Side-chain changes in a minibinder designed against calmodulin

The target was calmodulin 1b from Clupeocephala.

Target sequence: MTADQLTEEQIAEFKEAFSLFDKDGDGTITTKELGTVMRSLGQNPTEAELQDMINEVDADGNGTIDFPEFLTMMARKMKDTDSEEEIREAFRVFDKDGNGYISAAELRHVMTNLGEKLTDEEVDEMIREADIDGDGQVNYEEFVQMMTAK

Starting minibinder: SSEEELKLFFKYKIGVYLFYKYVKILFEKYKKNKKPEMSKIFDIKEVEEKLKNIFREIKNAKNIEELKEVFKKLYKLLRKVKQMIIINKLL

Here is the predicted structure of the unmutated complex.
Amino acid sequence: MTADQLTEEQIAEFKEAFSLFDKDGDGTITTKELGTVMRSLGQNPTEAELQDMINEVDADGNGTIDFPEFLTMMARKMKDTDSEEEIREAFRVFDKDGNGYISAAELRHVMTNLGEKLTDEEVDEMIREADIDGDGQVNYEEFVQMMTAK
Amino acid sequence: SSEEELKLFFKYKIGVYLFYKYVKILFEKYKKNKKPEMSKIFDIKEVEEKLKNIFREIKNAKNIEELKEVFKKLYKLLRKVKQMIIINKLL
């Protein structure tokens, strides 16, 4: 069960959210509402995939789900992307051309913001080494691998 | 060898900082789109303070091991921000 990978704080926060849907206070919400919400979250599952997700949480097939079932679905949503791809997505924000690289100008700005204790020579050397091809861009896959290494 | 260690340290520092910017971008989008009910669940000032502390820790880190610990905190905060975004969309 995927719910056991959430912290106690995250579970409590999901429970508060569940209570906002549970207008009757009877401890259940409808699976139709969850299906609609999954699509609104930017997921584009096929009808079969959506039905499979609903079937997995609606074990008794009564069109409602309780908090444990809701928590299982939310925990799965939270783990939809593995950590390596999630880290890669973060660096993609800085890849203006979609080519796998970050400009040396962006990296210099970063180092300036961070390098209050670094000499200009140290910053320049880092940028020069990171600019592997000498074309003013740095391959961020190296960062991804470095940050996912054990 | 010490030159390579220093280069690796700053590469790691750059990576953690860029990841920090990503988390901050997601959080700022959340704040812009946040529904009033979210205040009953999450305290946005707590997240703001954690981001401020993480930035300070990145700047002051002395070695890769410290940066790895900062990255763990940052990743945990990313998961919290993503949880906030998911819940906000449900409402």
């Amino acid at each position: 069960m995927t719910a056991d990978q959430l912290t106690e704080e995250q579970i409590a926060e999901f429970k508060e959210a569940f209570s906002l849907f549970d207008k009757d206070g009877d401890g259940t919400i409808t699976t139709k509402e969850l299906g609609t919400v999954m699509r609104s979250l930017g997921q584009n599952p096929t009808e079969a995939e959506l039905q499979d997700m609903i079937n997995e949480v609606d074990a008794d097939g009564n069109g409602t789900i309780d908090f444990p079932e809701f928590l299982t679905m939310m925990a799965r949503k939270m783990k939809d992307t593995d950590s390596e791809e999630e880290i890669r997505e973060a660096f993609r924000v800085f890849d203006k051309d979609g080519n796998g690289y970050i400009s040396a100008a962006e990296l210099r700005h970063v180092m300036t913001n961070l390098g209050e204790k670094l000499t200009d020579e140290e910053v320049d050397e880092m940028i020069r080494e990171a600019d592997i091809d000498g074309d003013g861009q740095v391959n961020y896959e190296e960062f991804v691998q470095m940050m996912t290494a054990k | 060898s010490s030159e390579e260690e220093l280069k690796l340290f700053f590469k790691y520092k750059i990576g953690v900082y860029l990841f920090y910017k990503y988390v901050k971008i997601l959080f700022e989008k959340y704040k812009k789109n946040k529904k009033p009910e979210m205040s009953k669940i999450f305290d946005i000032k707590e997240v703001e303070e954690k981001l401020k502390n993480i930035f300070r820790e990145i700047k002051n880190a002395k070695n890769i091991e410290e940066l790895k610990e900062v990255f763990k905190k940052l990743y945990k905060l990313l998961r919290k921000v993503k949880q906030m975004i998911i819940i906000n969309k449900l409402l």

All structures and binding effects described here were inferred by computation rather than observed.

In the first step, F10Y/F71W was predicted to perform better against the target than the starting design. In the binder's first helix, Phe10 had rested against target Met126, and Tyr10 also reached Glu129 and Ala130. In the fourth helix, Trp71 kept the contacts with target Ile87 and Met147 and added a hydrogen bond to the Met147 backbone, which a phenylalanine ring cannot donate. Either change may have helped, and the variant became the parent, the design on which further changes were made.

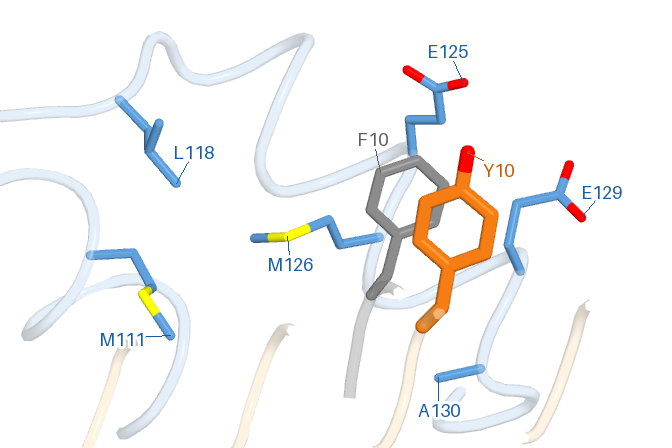
F10Y near target Glu125, Met126, Glu129 and Ala130, with the old side chain gray, the new one orange and target residues blue. Only one of the repeated predictions is pictured each time, with dashes for its possible hydrogen bonds; a bond that most other predictions lack is treated as absent in the text.

For L18F/W71Y, the modelled interface bound worse, and the parent was kept. Leu18, in the first helix, had filled a hydrophobic pocket formed by target Phe91, Phe94, Leu107, Val110, Met111 and Phe143. Phe18 shifted toward Ile102 and Glu106, leaving Leu107, Met111 and Phe143, which suggested a poorer fit for the rigid ring. Tyr71 also lacked the backbone hydrogen bond to target Met147.

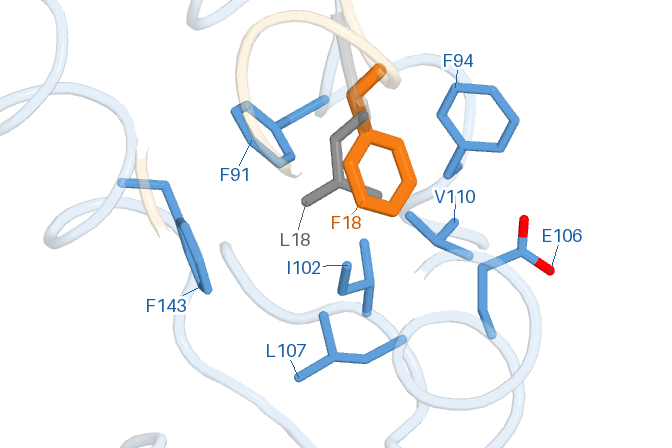
L18F among target Phe91, Phe94, Ile102, Glu106, Leu107, Val110 and Phe143.

The Y12A/Y75K variant might well bind as tightly as the parent, according to the prediction, and was not adopted. Ala12 kept contact with target Met146 but lost Met147, while Lys75, in the fourth helix, only grazed target Glu86, to which the tyrosine had been hydrogen bonded. Neither tyrosine appeared essential, although new contacts elsewhere may have compensated.

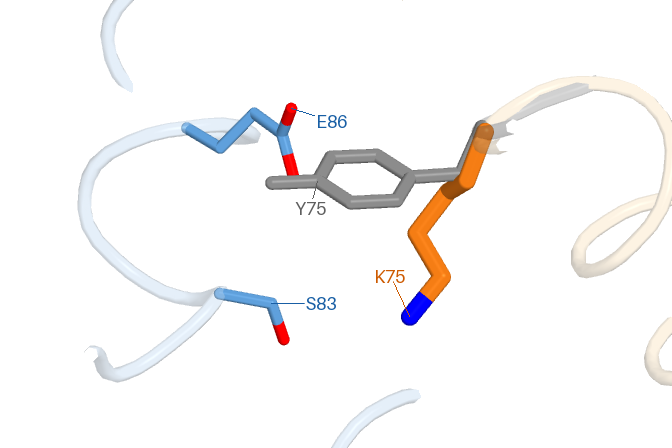
Y75K beside target Ser83 and Glu86, with the old binder laid onto the new pose.

Y17F/I41L was a computed gain for binding and became the parent. Tyr17 had lain against target Met111, Leu118 and Met126, and Phe17 added Leu114; such nonpolar surroundings plausibly suited a ring without a hydroxyl. Leu41, in the second helix, stayed beside target Glu16 and Ala17 but left Glu13. Binder Lys21 and Lys24 also gained hydrogen bonds to the backbone of target Asn113 and Leu114, respectively.

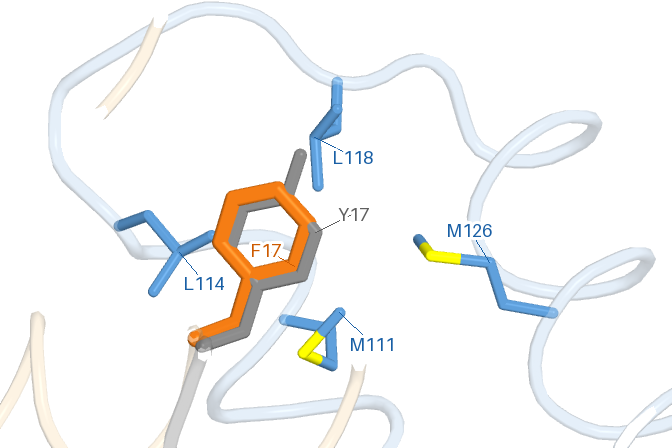
Y17F among target Met111, Leu114, Leu118 and Met126.

Against the target, K21M/R79E was predicted to perform far worse than the parent and was dropped. Met21 preserved the lysine's contacts with target Phe94, Val110 and Leu114, but had no amino group to bond to the Asn113 backbone. In the fourth helix, Arg79 had formed a salt bridge with target Glu86 and a hydrogen bond to the Met78 backbone, and Glu79 made neither. Trading two positive charges for a negative one probably also suited this acidic target poorly.

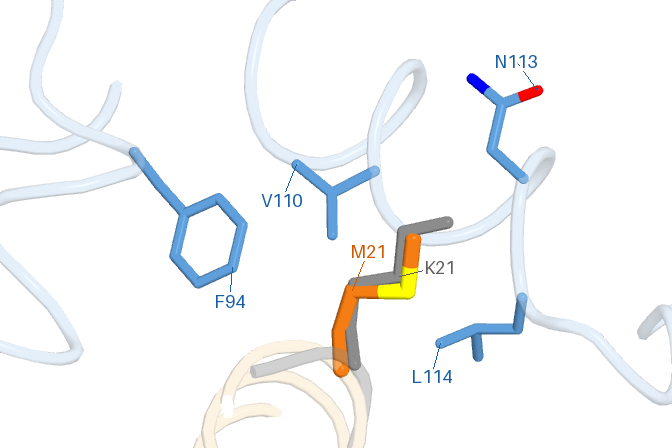
K21M beside target Phe94, Val110, Asn113 and Leu114.

With K11I/Y20R, the computed interface bound far worse, so the parent stood. Both changes lay in the first helix. Ile11 remained against target Ala130 and Met146 and reached Phe143, but could not reproduce the lysine's salt bridge to Glu142. Tyr20 had covered target Leu114, whereas Arg20 found no stable partner, and binder Phe17 lost Leu114 as well.

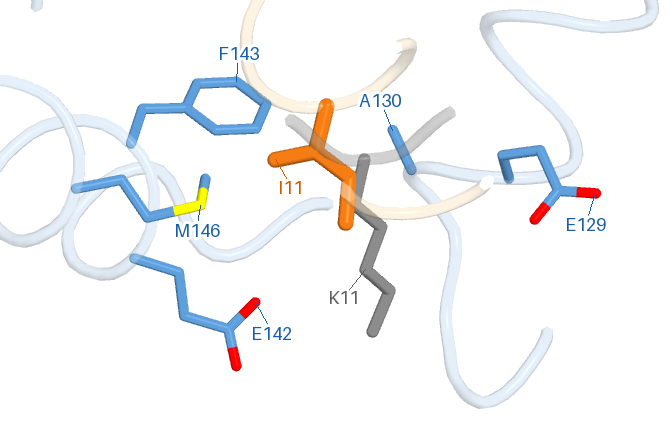
K11I near target Ala130, Glu142, Phe143 and Met146.

K21R/L78Q was expected to bind far less tightly than the parent and was discarded. The binder adopted a different pose, with Arg21 against target Ile132, away from the lysine's site at Phe94 and Asn113. In the fourth helix, Gln78 hydrogen bonded to target Glu122, whereas Leu78 had touched Glu86. Keeping the positive charge at position 21 was thus not enough to preserve the pose in this pair, though either change could have disturbed it.

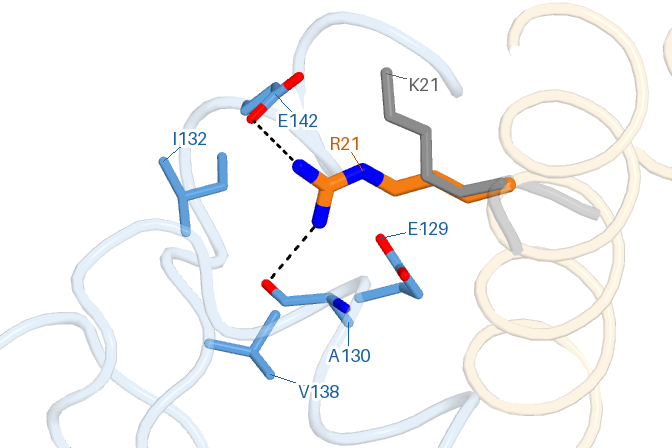
K21R near target Glu129, Ala130, Ile132, Val138 and Glu142, with the old binder laid onto the new pose.

K52Y/L78Y amounted to a predicted gain and was carried forward as the parent. In the third helix, Lys52 had only brushed target Glu116, and the broader Tyr52 settled against it. Tyr78, conversely, made less contact with target Glu86 than the leucine had. Elsewhere, binder Leu18 gained target Met111 and binder Tyr75 gained Ile87, but other contacts disappeared, so the improvement was only partly explained.

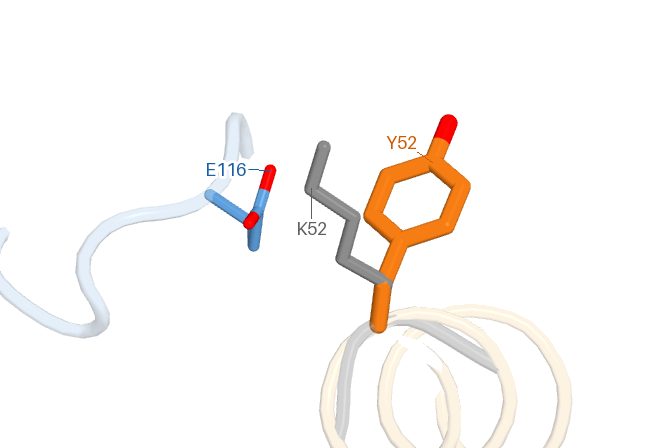
K52Y beside target Glu116, with the old binder laid onto the new pose.

The K11Y/I86E form performed far worse than the parent in the model and was rejected. Position 11 again lost its salt bridge to target Glu142, and in an altered pose Tyr11 lay among Phe94, Ile102 and Val110, hydrogen bonded to Glu106. In the fourth helix, Ile86 had rested on target Ser40, while Glu86 of the variant held no lasting contact. The tyrosine's new partners evidently did not make up for the original arrangement.

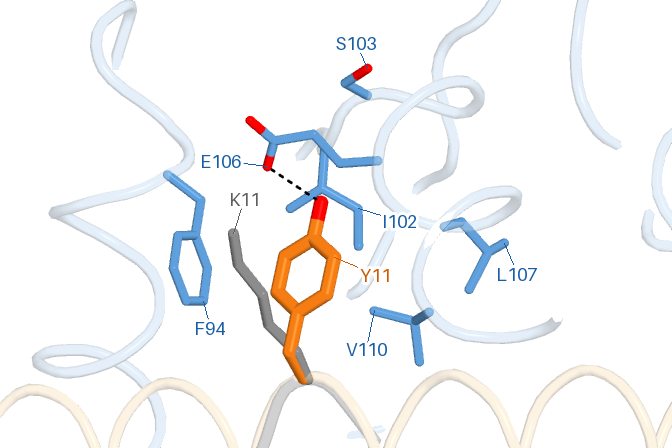
K11Y among target Phe94, Ile102, Glu106 and Val110, with the old binder laid onto the new pose.

For Y12Q/I14E, the interface was predicted to bind worse, leaving the parent unchanged. Gln12 retained both of the tyrosine's partners, target Met146 and Met147. Ile14, in the first helix, had sat against target Met126 and Phe143, whereas Glu14 lay among Leu107, Met111 and Met126. Placing a carboxylate in this hydrophobic site was the likelier cost, particularly as alanine had been tolerated at position 12.

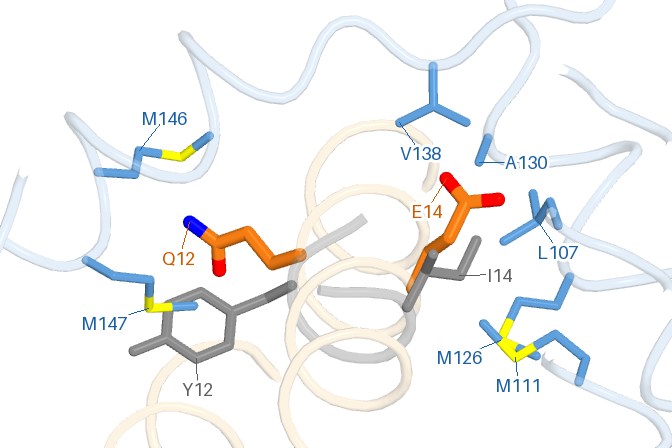
I14E and Y12Q with target Leu107, Met111, Met126, Met146 and Met147.

By the calculation, I14F/Y52N might well bind less tightly than the parent, and it was set aside. Phe14 kept target Met126 and Phe143 and added Leu107, Met111, Ile127, Ala130 and Ile132, while Asn52 scarcely reached target Glu116. Wider contact therefore did not guarantee a better design. The ring may have crowded its pocket, or the loss at position 52 may have outweighed a benefit.

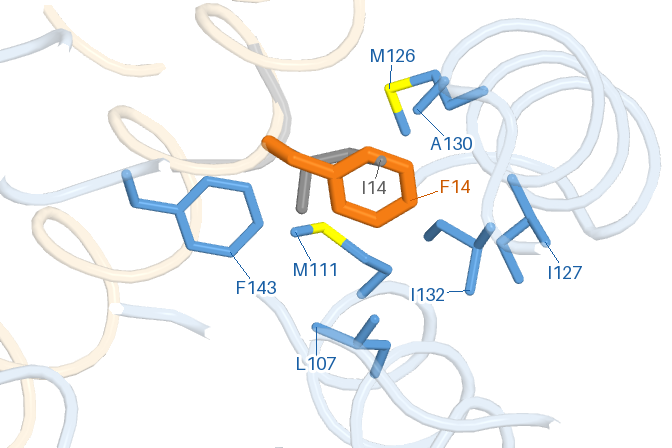
I14F among target Leu107, Met111, Met126, Ile127, Ala130, Ile132 and Phe143.

K7G/F42L made no appreciable difference to predicted binding, and the parent was retained. Gly7, early in the first helix, gave up the lysine's salt bridge to target Asp131 and most of its contact with Ala130. Leu42, in a binder loop, lost the phenylalanine's hold on target Leu20. These interactions seemed dispensable, perhaps because they were peripheral.

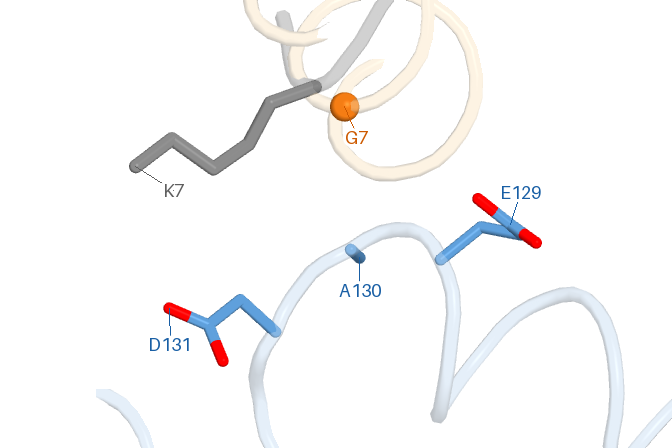
K7G near target Glu129, Ala130 and Asp131.

Y22F/Y52L performed on a par with the parent in the prediction and did not replace it. In the first helix, Phe22 met the same target residues as the tyrosine, Ala90, Val93 and Phe94, implying that the hydroxyl mattered little. Leu52 maintained contact with target Glu116, so an aromatic ring did not appear necessary there.

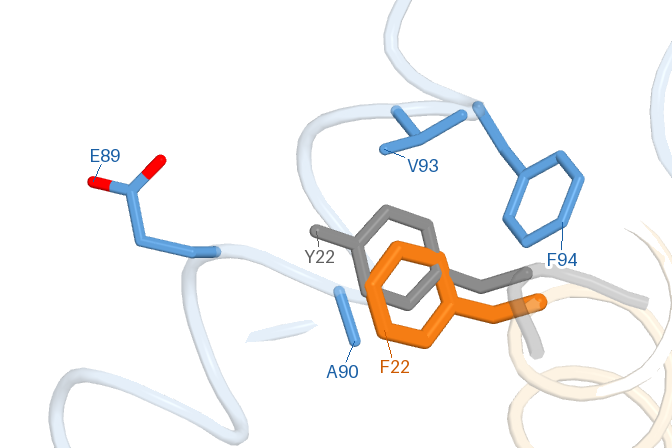
Y22F beside target Glu89, Ala90, Val93 and Phe94.

The modelled K11D/R79W interface bound worse, and the variant was dropped. Asp11 touched target Phe143 and Met146, but its reversed charge ruled out the salt bridge to Glu142. In this parent, Arg79 had paired with target Glu13 and hydrogen bonded to the Leu41 backbone, residues that Trp79 only skimmed. Both changes removed a positive partner from a target glutamate, a plausible reason for the decline.

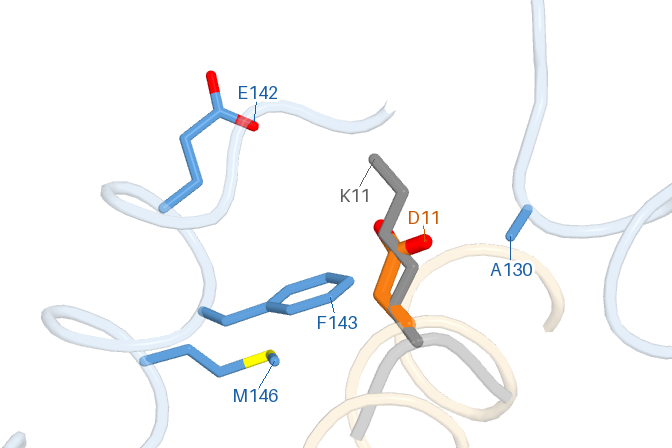
K11D near target Ala130, Glu142, Phe143 and Met146.

Y22W/I86K was expected to bind far less tightly and was not kept. The pose changed, taking position 22 from target Ala90, Val93 and Phe94 to Glu122, Glu125, Met126 and Glu129. Lys86, like the glutamate tried earlier, lost target Ser40 and found no steady replacement. Tryptophan may have been too large for a site that accepted phenylalanine, or position 86 may have disfavored either charge.

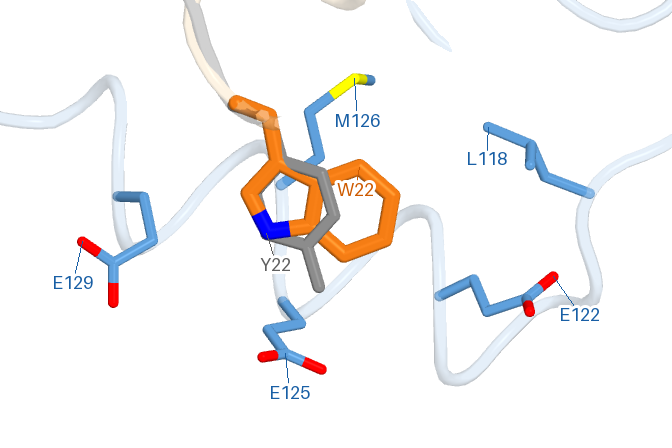
Y22W near target Glu122, Glu125, Met126 and Glu129, with the old binder laid onto the new pose.

K7D/Y10K was a large computed loss for binding, and the parent remained. Tyr10 had lain along target Met126, Glu129 and Ala130 and hydrogen bonded to Glu125. In a different pose, Lys10 instead paired with target Glu89, and Asp7 merely grazed Val93. Since glycine had been tolerated at position 7, the lost lysine was an unlikely explanation; repulsion between Asp7 and target Asp131, or removal of the ring at position 10, was more plausible.

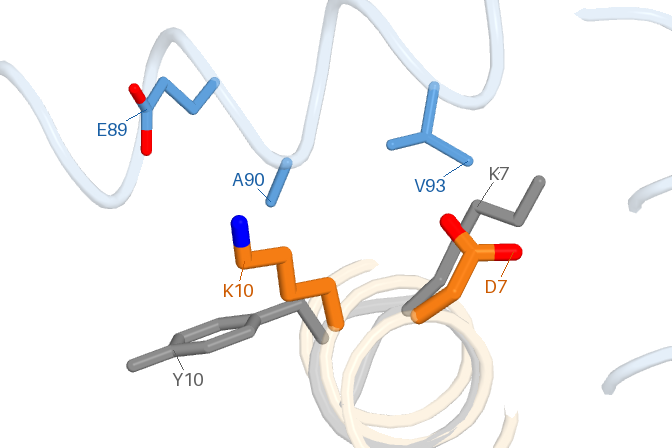
Y10K and K7D near target Glu89, Ala90 and Val93, with the old binder laid onto the new pose.

The best design overall carried F10Y/Y17F/I41L/K52Y/F71W/L78Y. It was predicted to bind far better than the starting design, with a confidently modelled interface.

Final sequence: SSEEELKLFYKYKIGVFLFYKYVKILFEKYKKNKKPEMSKLFDIKEVEEKLYNIFREIKNAKNIEELKEVWKKLYKLYRKVKQMIIINKLL

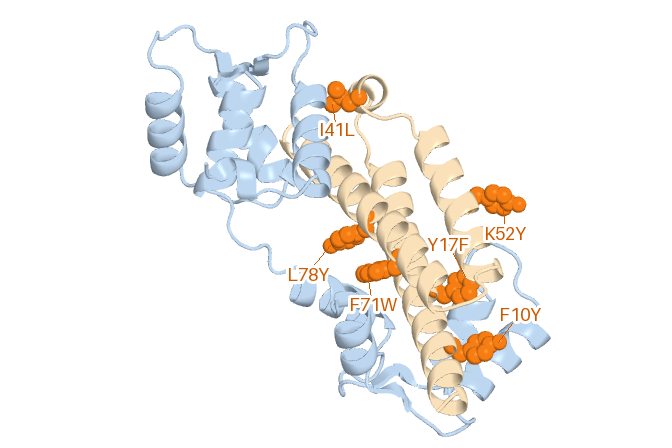
The final complex, with the target pale blue, the binder pale orange and side chains that differ from the start as orange spheres.

Because changes came in pairs, the preferences of single positions remained inferences. The predictions favored a hydrophobic face on the binder's first helix, fitted to the target's C-terminal half: Ile14 against Met126 and Phe143, Phe17 among Met111, Leu114 and Leu118, Leu18 in the pocket around Phe91 and Phe94, and tyrosine or phenylalanine at position 22 beside Val93. They also favored Tyr10 along target Met126, Tyr20 on Leu114, Trp71 at Met147, and tyrosine or leucine at position 52 against Glu116.

Around this core, the preferred designs kept binder Lys11 for target Glu142, Lys21 for the Asn113 backbone, Arg79 near a target glutamate and an uncharged Ile86 at Ser40. Binder positions 7, 12, 42 and 75 were more forgiving, although aspartate at position 7 was suspect. The predictions argued against replacing Lys11, Lys21 or Arg79, placing charge at positions 10, 14, 20 or 86, and enlarging the side chains at positions 14, 18 or 22.